# Reshaping a minibinder, one step at a time

The target is a carbohydrate-binding domain-containing protein from Cytophagaceae.

Target sequence: MKTFIFSILLVTSCRAFAQTPIDLKTLIGKPREVAEQQLTAWNIPVTPSTDDTGLWVGYDEGIQIKFKKDIITTIWIEFTDRRSGAFPFVVDAVVTPNVDIRNVVKVLGNPSETEEGFTIGDKTSGWVKWITKAYQLHCQVSDSEIYMVTLMEPDWYPGKD

Starting binder: MVKVTVKGKTVTVDKEAPDPRALKVFLVKDEEGREYLIRVKVEYDKDKDEYEITVKVQDEDGNLKVYEKTVPAEDIDSVEIDIE

This is the structural model for those sequences.
């Protein structure tokens, strides 16, 4: 009797620990209030920069978030030089810390832009970018692995802000 | 305190602040209006009695440049770094 009840509770408890993946691209274009709720739900602590009130910083997580007119326009993520792995996924559960760029191309398709002279599979370091209707995604690559990511509003261009 | 100027914007970093409060993160624009994310860290090495100052400059597209400087602790209050 007791052993049977204990076994059922154990199975139920294991299922309760499943987690939904974080997908940071969904924050692009969101109002500050919506972003605060979502970041809290993902347990990604951010605080306003003491040196720039238009910028939020997750110091341990390696994340920086820029607002323009109270909407998110840019997200920077460092996969290196950070103390927490609180968000293992960035885009569609495939852009994750240290992922091989070739695996990202298999899911997202060919990049819209690449660094001059960088050819995936031929060179191991450079940058690539995807431009979509909802966001732009820039990935820095070293040893064929992504080590830094930037998400931008879909109509971003140099010097826009 | 350490003074760091990047593209005309100056911040000061408290050498005695505990990590992560030794990290400064801010935005700056150059003369052409291009925007940069700046990260400044000051770390103390008690074995050498030295500070290491790291400045990361990331452009609008996400490309990164890293600048590093090491100084003896006795010189830290006179350190000024200017990155164009």

All structures here are modelled, and their binding effects are predicted rather than measured.

## Binder strands 3 to 6

Problem 1. True or false: p.Val25Ile weakens the binder's predicted binding.

Solution. False; predicted binding strengthens, and this becomes the baseline. On strand 3, isoleucine keeps valine's backbone hydrogen bond to target Ser49 and its packing against Val57, and also reaches Tyr59. The extra carbon probably covers this hydrophobic patch better. Elsewhere, the binder gains contacts with target Trp76 and Gln140.

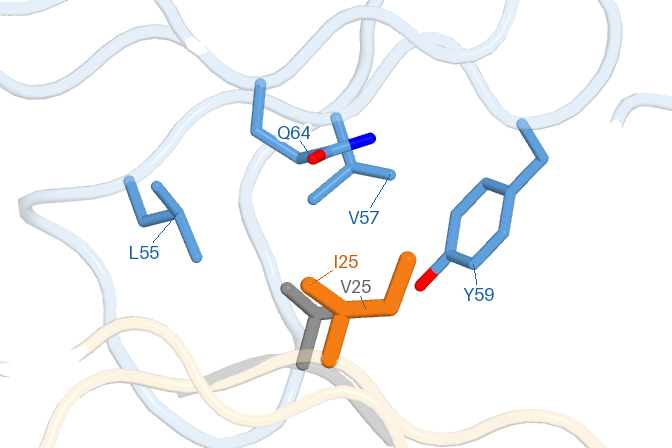
Binder p.Val25Ile, old side chain gray and new orange, with target Leu55, Val57, Tyr59 and Gln64 in blue. In every panel, a dashed line is a polar contact in that particular model; the discussion ignores those that don't recur across predictions.

Problem 2. Consider p.Leu23Ile/p.Arg39Gln/p.Asp61Ser. Does it raise, lower or preserve predicted binding?

Solution. It lowers predicted binding, so the baseline stays. Binder position 23 only grazes target Tyr59 either way. Binder Arg39 and Asp61 give up salt bridges to target Glu78 and Lys129 for hydrogen bonds. Losing charge pairs may be costly, but no replacement is isolated.

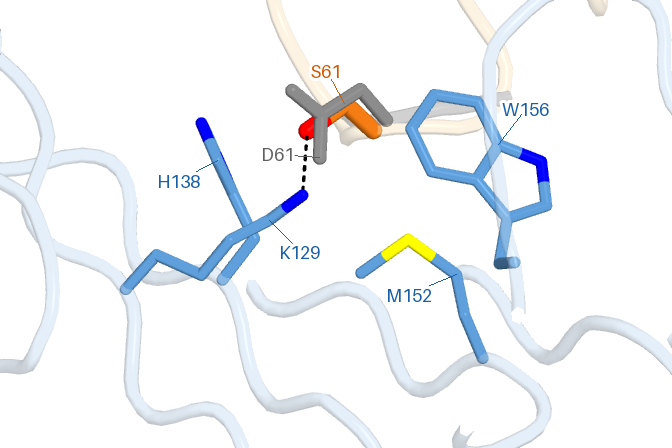
Binder p.Asp61Ser with target Lys129, His138, Met152 and Trp156.

Problem 3. What is the net effect of p.Lys15Val/p.Asn63His on predicted binding?

Solution. A predicted net gain, and both replacements carry forward. Loop position 15 has no lasting target contact before or after. On strand 6, histidine keeps asparagine's hydrogen bond to target His138 and adds packing against that residue and Trp127. A ring among rings is the likelier explanation, though Val15 may contribute.

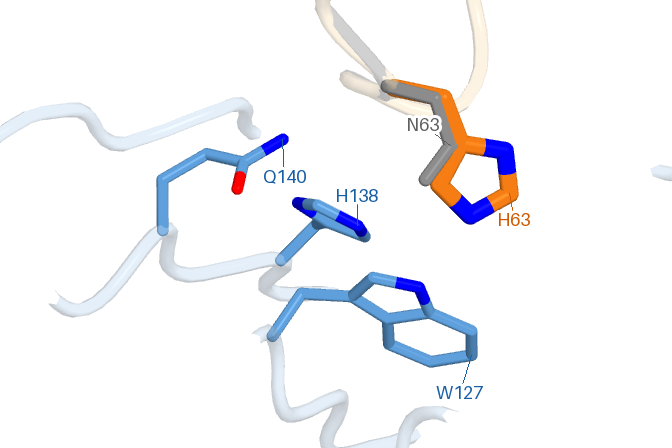
Binder p.Asn63His with target Trp127, His138 and Gln140.

## Around the target's Leu55 and Trp76

Problem 4. Tighter or looser predicted binding after p.Leu27Lys?

Solution. Far looser by prediction, with no reliable binding mode; the baseline stays. On strand 3, Leu27 nestles against target Thr53, Leu55, Lys66 and Trp76. Lysine presumably puts a positive charge on a largely hydrophobic surface, close to another lysine.

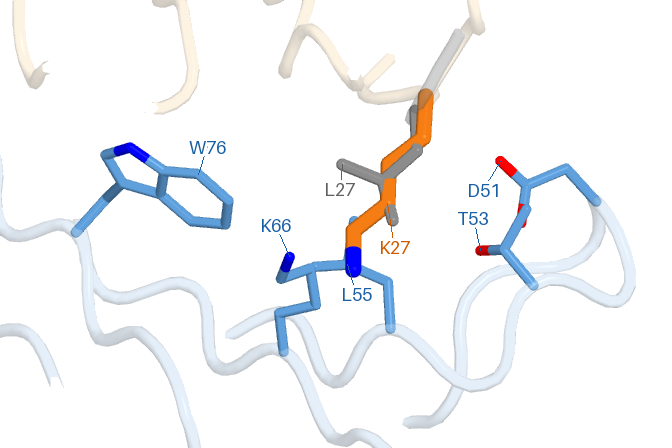
Binder p.Leu27Lys overlaid on the baseline pose, with target Thr53, Leu55, Lys66 and Trp76.

Problem 5. Categorise p.Ile25Asn/p.Gly62Thr: predicted to enhance, reduce or preserve affinity?

Solution. Predicted affinity falls sharply, the complex becomes uncertain, and the pair is dropped. Binder Ile25 lies against target Val57, Tyr59 and Gln64, where polar asparagine may fit poorly. Binder Gly62 makes a backbone hydrogen bond to target Gln140, which an added side chain could disturb. Either could be responsible.

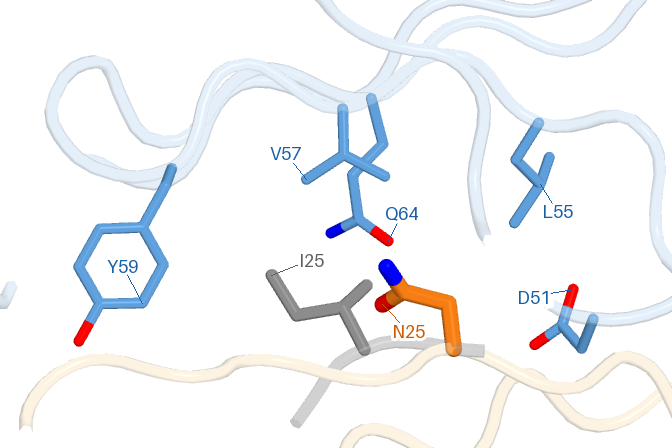
Binder p.Ile25Asn with target Val57, Tyr59 and Gln64.

Problem 6. Would p.Leu37Asn/p.Arg39Ile hurt the binder's predicted grip?

Solution. Yes, predicted binding weakens greatly, with no dependable pose, and neither is kept. On strand 4, Leu37 packs against target Leu55, Gln64 and Trp76, while Arg39 hydrogen-bonds to Gln64 and pairs with Glu78. The replacements probably mismatch both sites, offering polarity to a greasy patch and hydrocarbon to a charge.

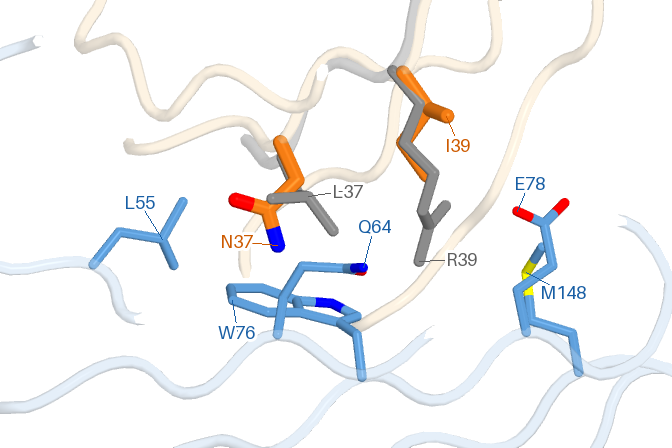
Binder p.Leu37Asn/p.Arg39Ile overlaid on the baseline pose, with target Leu55, Gln64, Trp76 and Glu78.

Problem 7. True or false: p.Asp59His/p.Glu60Arg weakens predicted binding.

Solution. True, predicted binding weakens, so the baseline stays. At the end of strand 5, His59 trades a backbone hydrogen bond to target Trp76 for packing on Trp156. In the adjoining loop, Arg60 gains salt bridges to target Glu153 and Asp161, but brings a like charge near Lys66, formerly the partner of binder Glu60. The new contacts apparently fail to repay the losses.

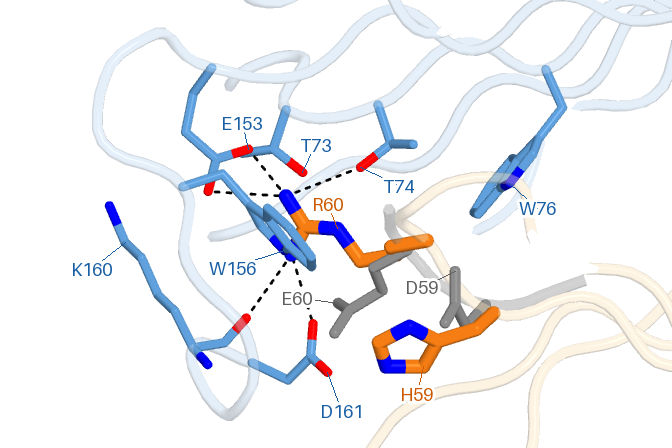
Binder p.Asp59His/p.Glu60Arg with target Trp76, Glu153, Trp156 and Asp161.

Problem 8. Consider p.Phe26Val/p.Leu27Ala/p.Leu37Gly. Does predicted binding rise, fall or hold?

Solution. Predicted binding falls steeply, no convincing complex emerges, and all are discarded. Binder Phe26 only brushes the target, but both leucines cover target Leu55 and Trp76. Shrinking them probably hollows out the interface, though the individual costs are unknown.

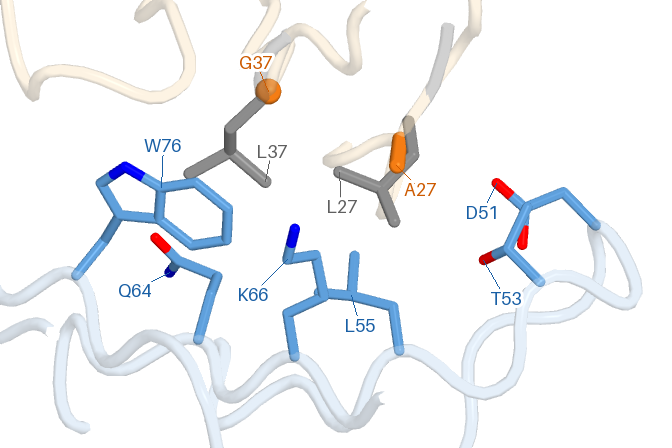
Binder p.Leu27Ala/p.Leu37Gly overlaid on the baseline pose, with target Leu55, Gln64, Lys66 and Trp76.

## The rim, strand 6 and the preceding loop

Problem 9. What is the net effect of p.Arg21Leu on predicted binding?

Solution. Essentially no predicted effect, and the baseline stays. On strand 3, Arg21 skims target Asp81, Arg82 and Arg83, while leucine makes no persistent contact. There is probably little to lose here.

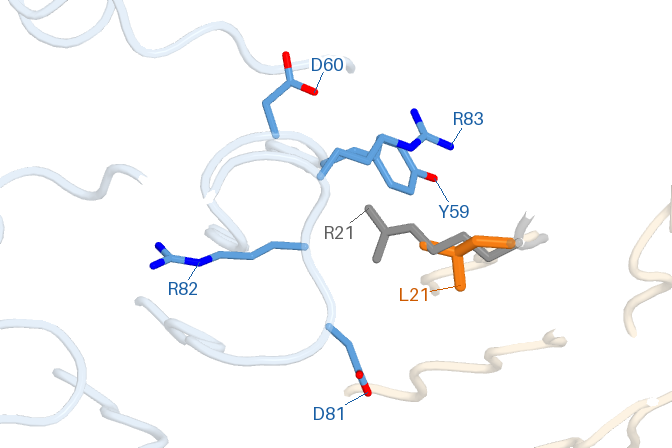
Binder p.Arg21Leu with target Asp81, Arg82 and Arg83.

Problem 10. Tighter or looser predicted binding after p.Leu64Val?

Solution. Neither, really: the prediction barely moves, and leucine stays. This strand 6 position packs against target Met148 with either side chain, and valine also touches Gln140. A smaller hydrophobic residue seems sufficient.

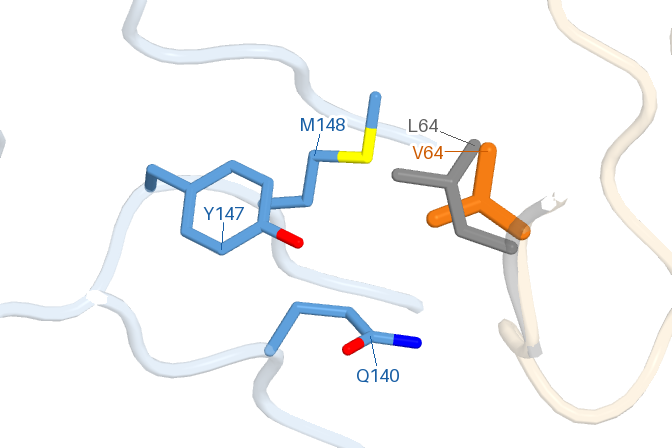
Binder p.Leu64Val with target Gln140, Tyr147 and Met148.

Problem 11. Categorise p.Leu27Ile/p.Leu64Phe: predicted to enhance, reduce or preserve affinity?

Solution. Predicted affinity is about the same, so neither carries forward. Binder Ile27 retains packing on target Leu55 and Trp76 but loses Thr53 and Lys66. Binder Phe64 extends from target Met148 to Gln140 and Tyr147. Both sites may accept other bulky hydrophobic residues, or a gain may offset a loss.

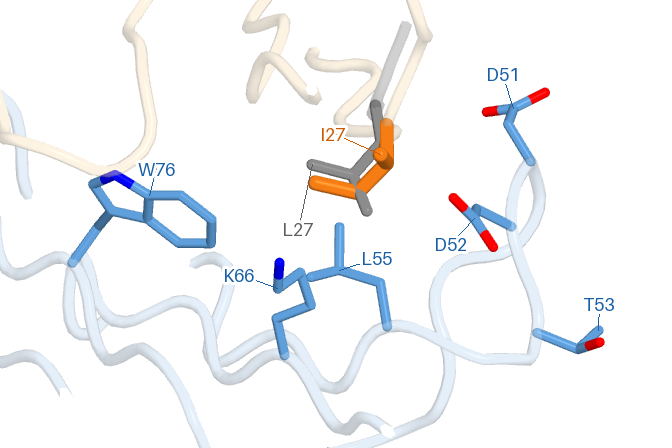
Binder p.Leu27Ile with target Thr53, Leu55, Lys66 and Trp76.

Problem 12. Would p.Ala22Ile/p.Asp61Asn/p.Tyr67Lys hurt the predicted grip?

Solution. No, the predicted grip improves, and all three join the baseline. Binder positions 22 and 67, on strands 3 and 6, make no stable target contact before or after. In the loop, Asn61 exchanges the salt bridge to target Lys129 for a hydrogen bond, keeps packing on Trp156 and adds Met152. A neutral amide may suit these nonpolar neighbours, although the credit cannot be divided. Charge at 61 is evidently dispensable here, so its loss need not explain step 2.

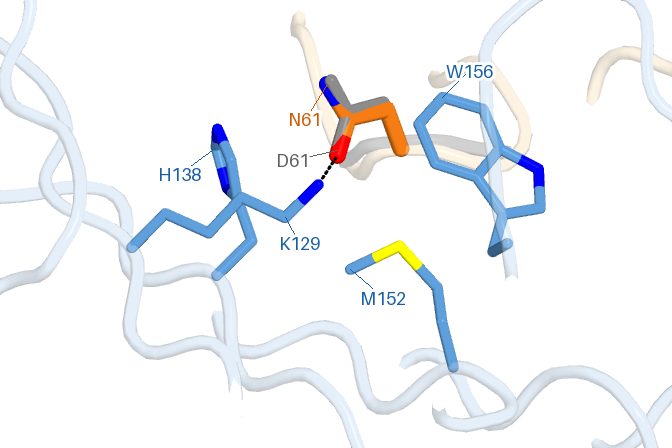
Binder p.Asp61Asn with target Lys129, His138, Met152 and Trp156.

## Across the target's strands

Problem 13. True or false: p.Leu37Val weakens predicted binding.

Solution. True, predicted binding weakens drastically and the pose becomes unreliable, so leucine stays. Valine is hydrophobic too, but shorter and branched nearer the backbone. It probably cannot fill the space against target Leu55, Gln64 and Trp76. This lone replacement suggests that shape matters as well as greasiness.

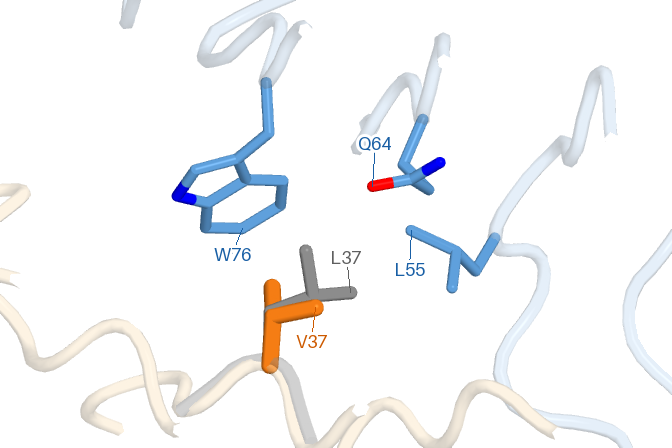
Binder p.Leu37Val overlaid on the baseline pose, with target Leu55, Gln64 and Trp76.

Problem 14. Consider p.Leu37Glu/p.Gly62Asn. Does it raise, lower or preserve predicted binding?

Solution. It lowers predicted binding greatly, leaving no trustworthy pose, and both are dropped. Glutamate would bring charge against target Leu55 and Trp76, while asparagine might disturb the backbone bond to target Gln140. Since changing binder Leu37 alone can be so costly, this step reveals little about Gly62.

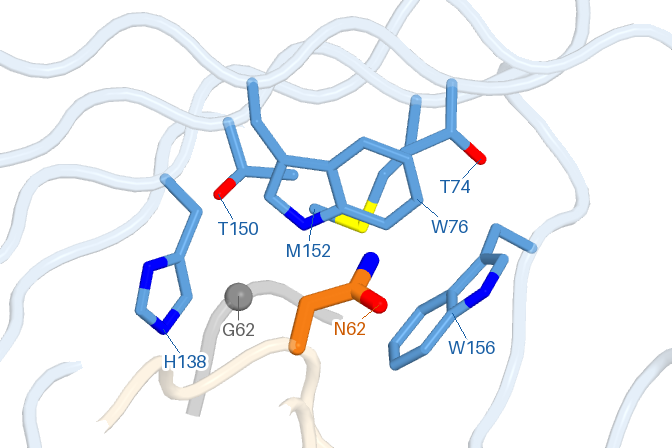
Binder p.Gly62Asn with target Trp76, His138, Thr150 and Met152.

Problem 15. What is the net effect of p.His63Asn/p.Leu64Ile on predicted binding?

Solution. A predicted net loss, so the baseline stays. Binder Asn63 hydrogen-bonds to target Trp127 and His138 where histidine packs against them. Binder Ile64 keeps target Gln140 and Met148 but loses Tyr147. Given step 3 and the earlier tolerance at 64, the missing ring is the likelier cause.

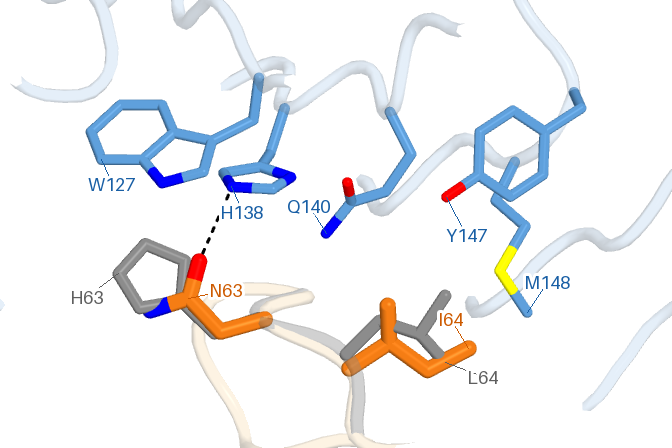
Binder p.His63Asn/p.Leu64Ile with target Trp127, His138, Gln140, Tyr147 and Met148.

Problem 16. Tighter or looser predicted binding after p.Leu23Glu/p.Glu35Gln/p.Gln58Ile?

Solution. Much looser by prediction, with no well-defined complex, and none is kept. Binder Leu23 rests on target Tyr59, Glu35 on strand 4 pairs with target Lys66, and Gln58 on strand 5 lies against target Trp76 and Met148. Added charge, a lost salt bridge or an awkward branched shape could each contribute.

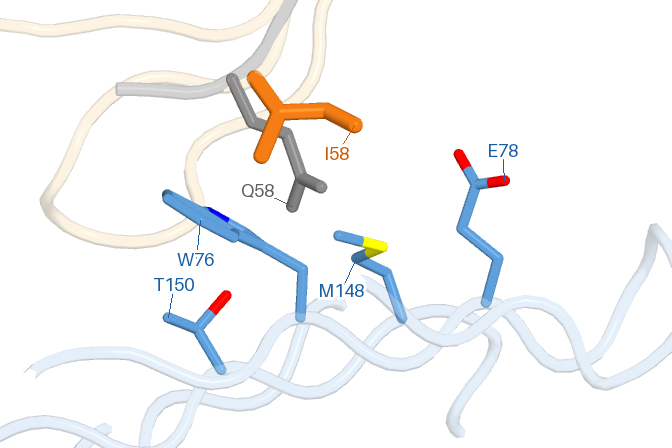
Binder p.Gln58Ile with target Trp76, Glu78, Met148 and Thr150.

## What the target wants

The best design comes from step 12 and carries p.Lys15Val/p.Ala22Ile/p.Val25Ile/p.Asp61Asn/p.Asn63His/p.Tyr67Lys. It is predicted to bind far better than the starting binder, with a confidently modelled interface.

Final binder: MVKVTVKGKTVTVDVEAPDPRILKIFLVKDEEGREYLIRVKVEYDKDKDEYEITVKVQDENGHLKVKEKTVPAEDIDSVEIDIE

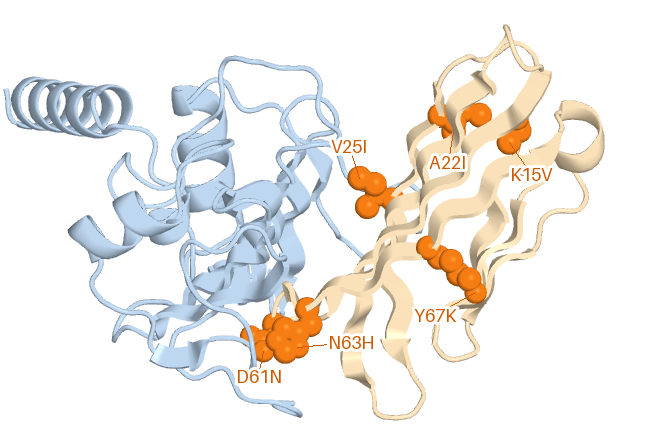
The final complex, target pale blue and binder pale orange, with side chains that differ from the start as orange spheres.

The predictions favor a well-fitted hydrophobic centre: binder Ile25 against target Val57 and Tyr59, with Leu37 and a bulky nonpolar residue at 27 over target Leu55 and Trp76. Binder position 64, beside target Met148, accepts several hydrophobic sizes, and position 21 appears to matter little.

Less certainly, because these positions change only in combination, the predictions favor binder His63 against target Trp127 and His138, and Asn61 near target Lys129 and Met152. They also support keeping binder Leu23, Gln58 and Gly62, along with the charge pairs from binder Arg39 to target Glu78 and from binder Glu35 and Glu60 to target Lys66. Above all, they argue against shortening binder Leu37 or putting charge or polarity into the hydrophobic centre.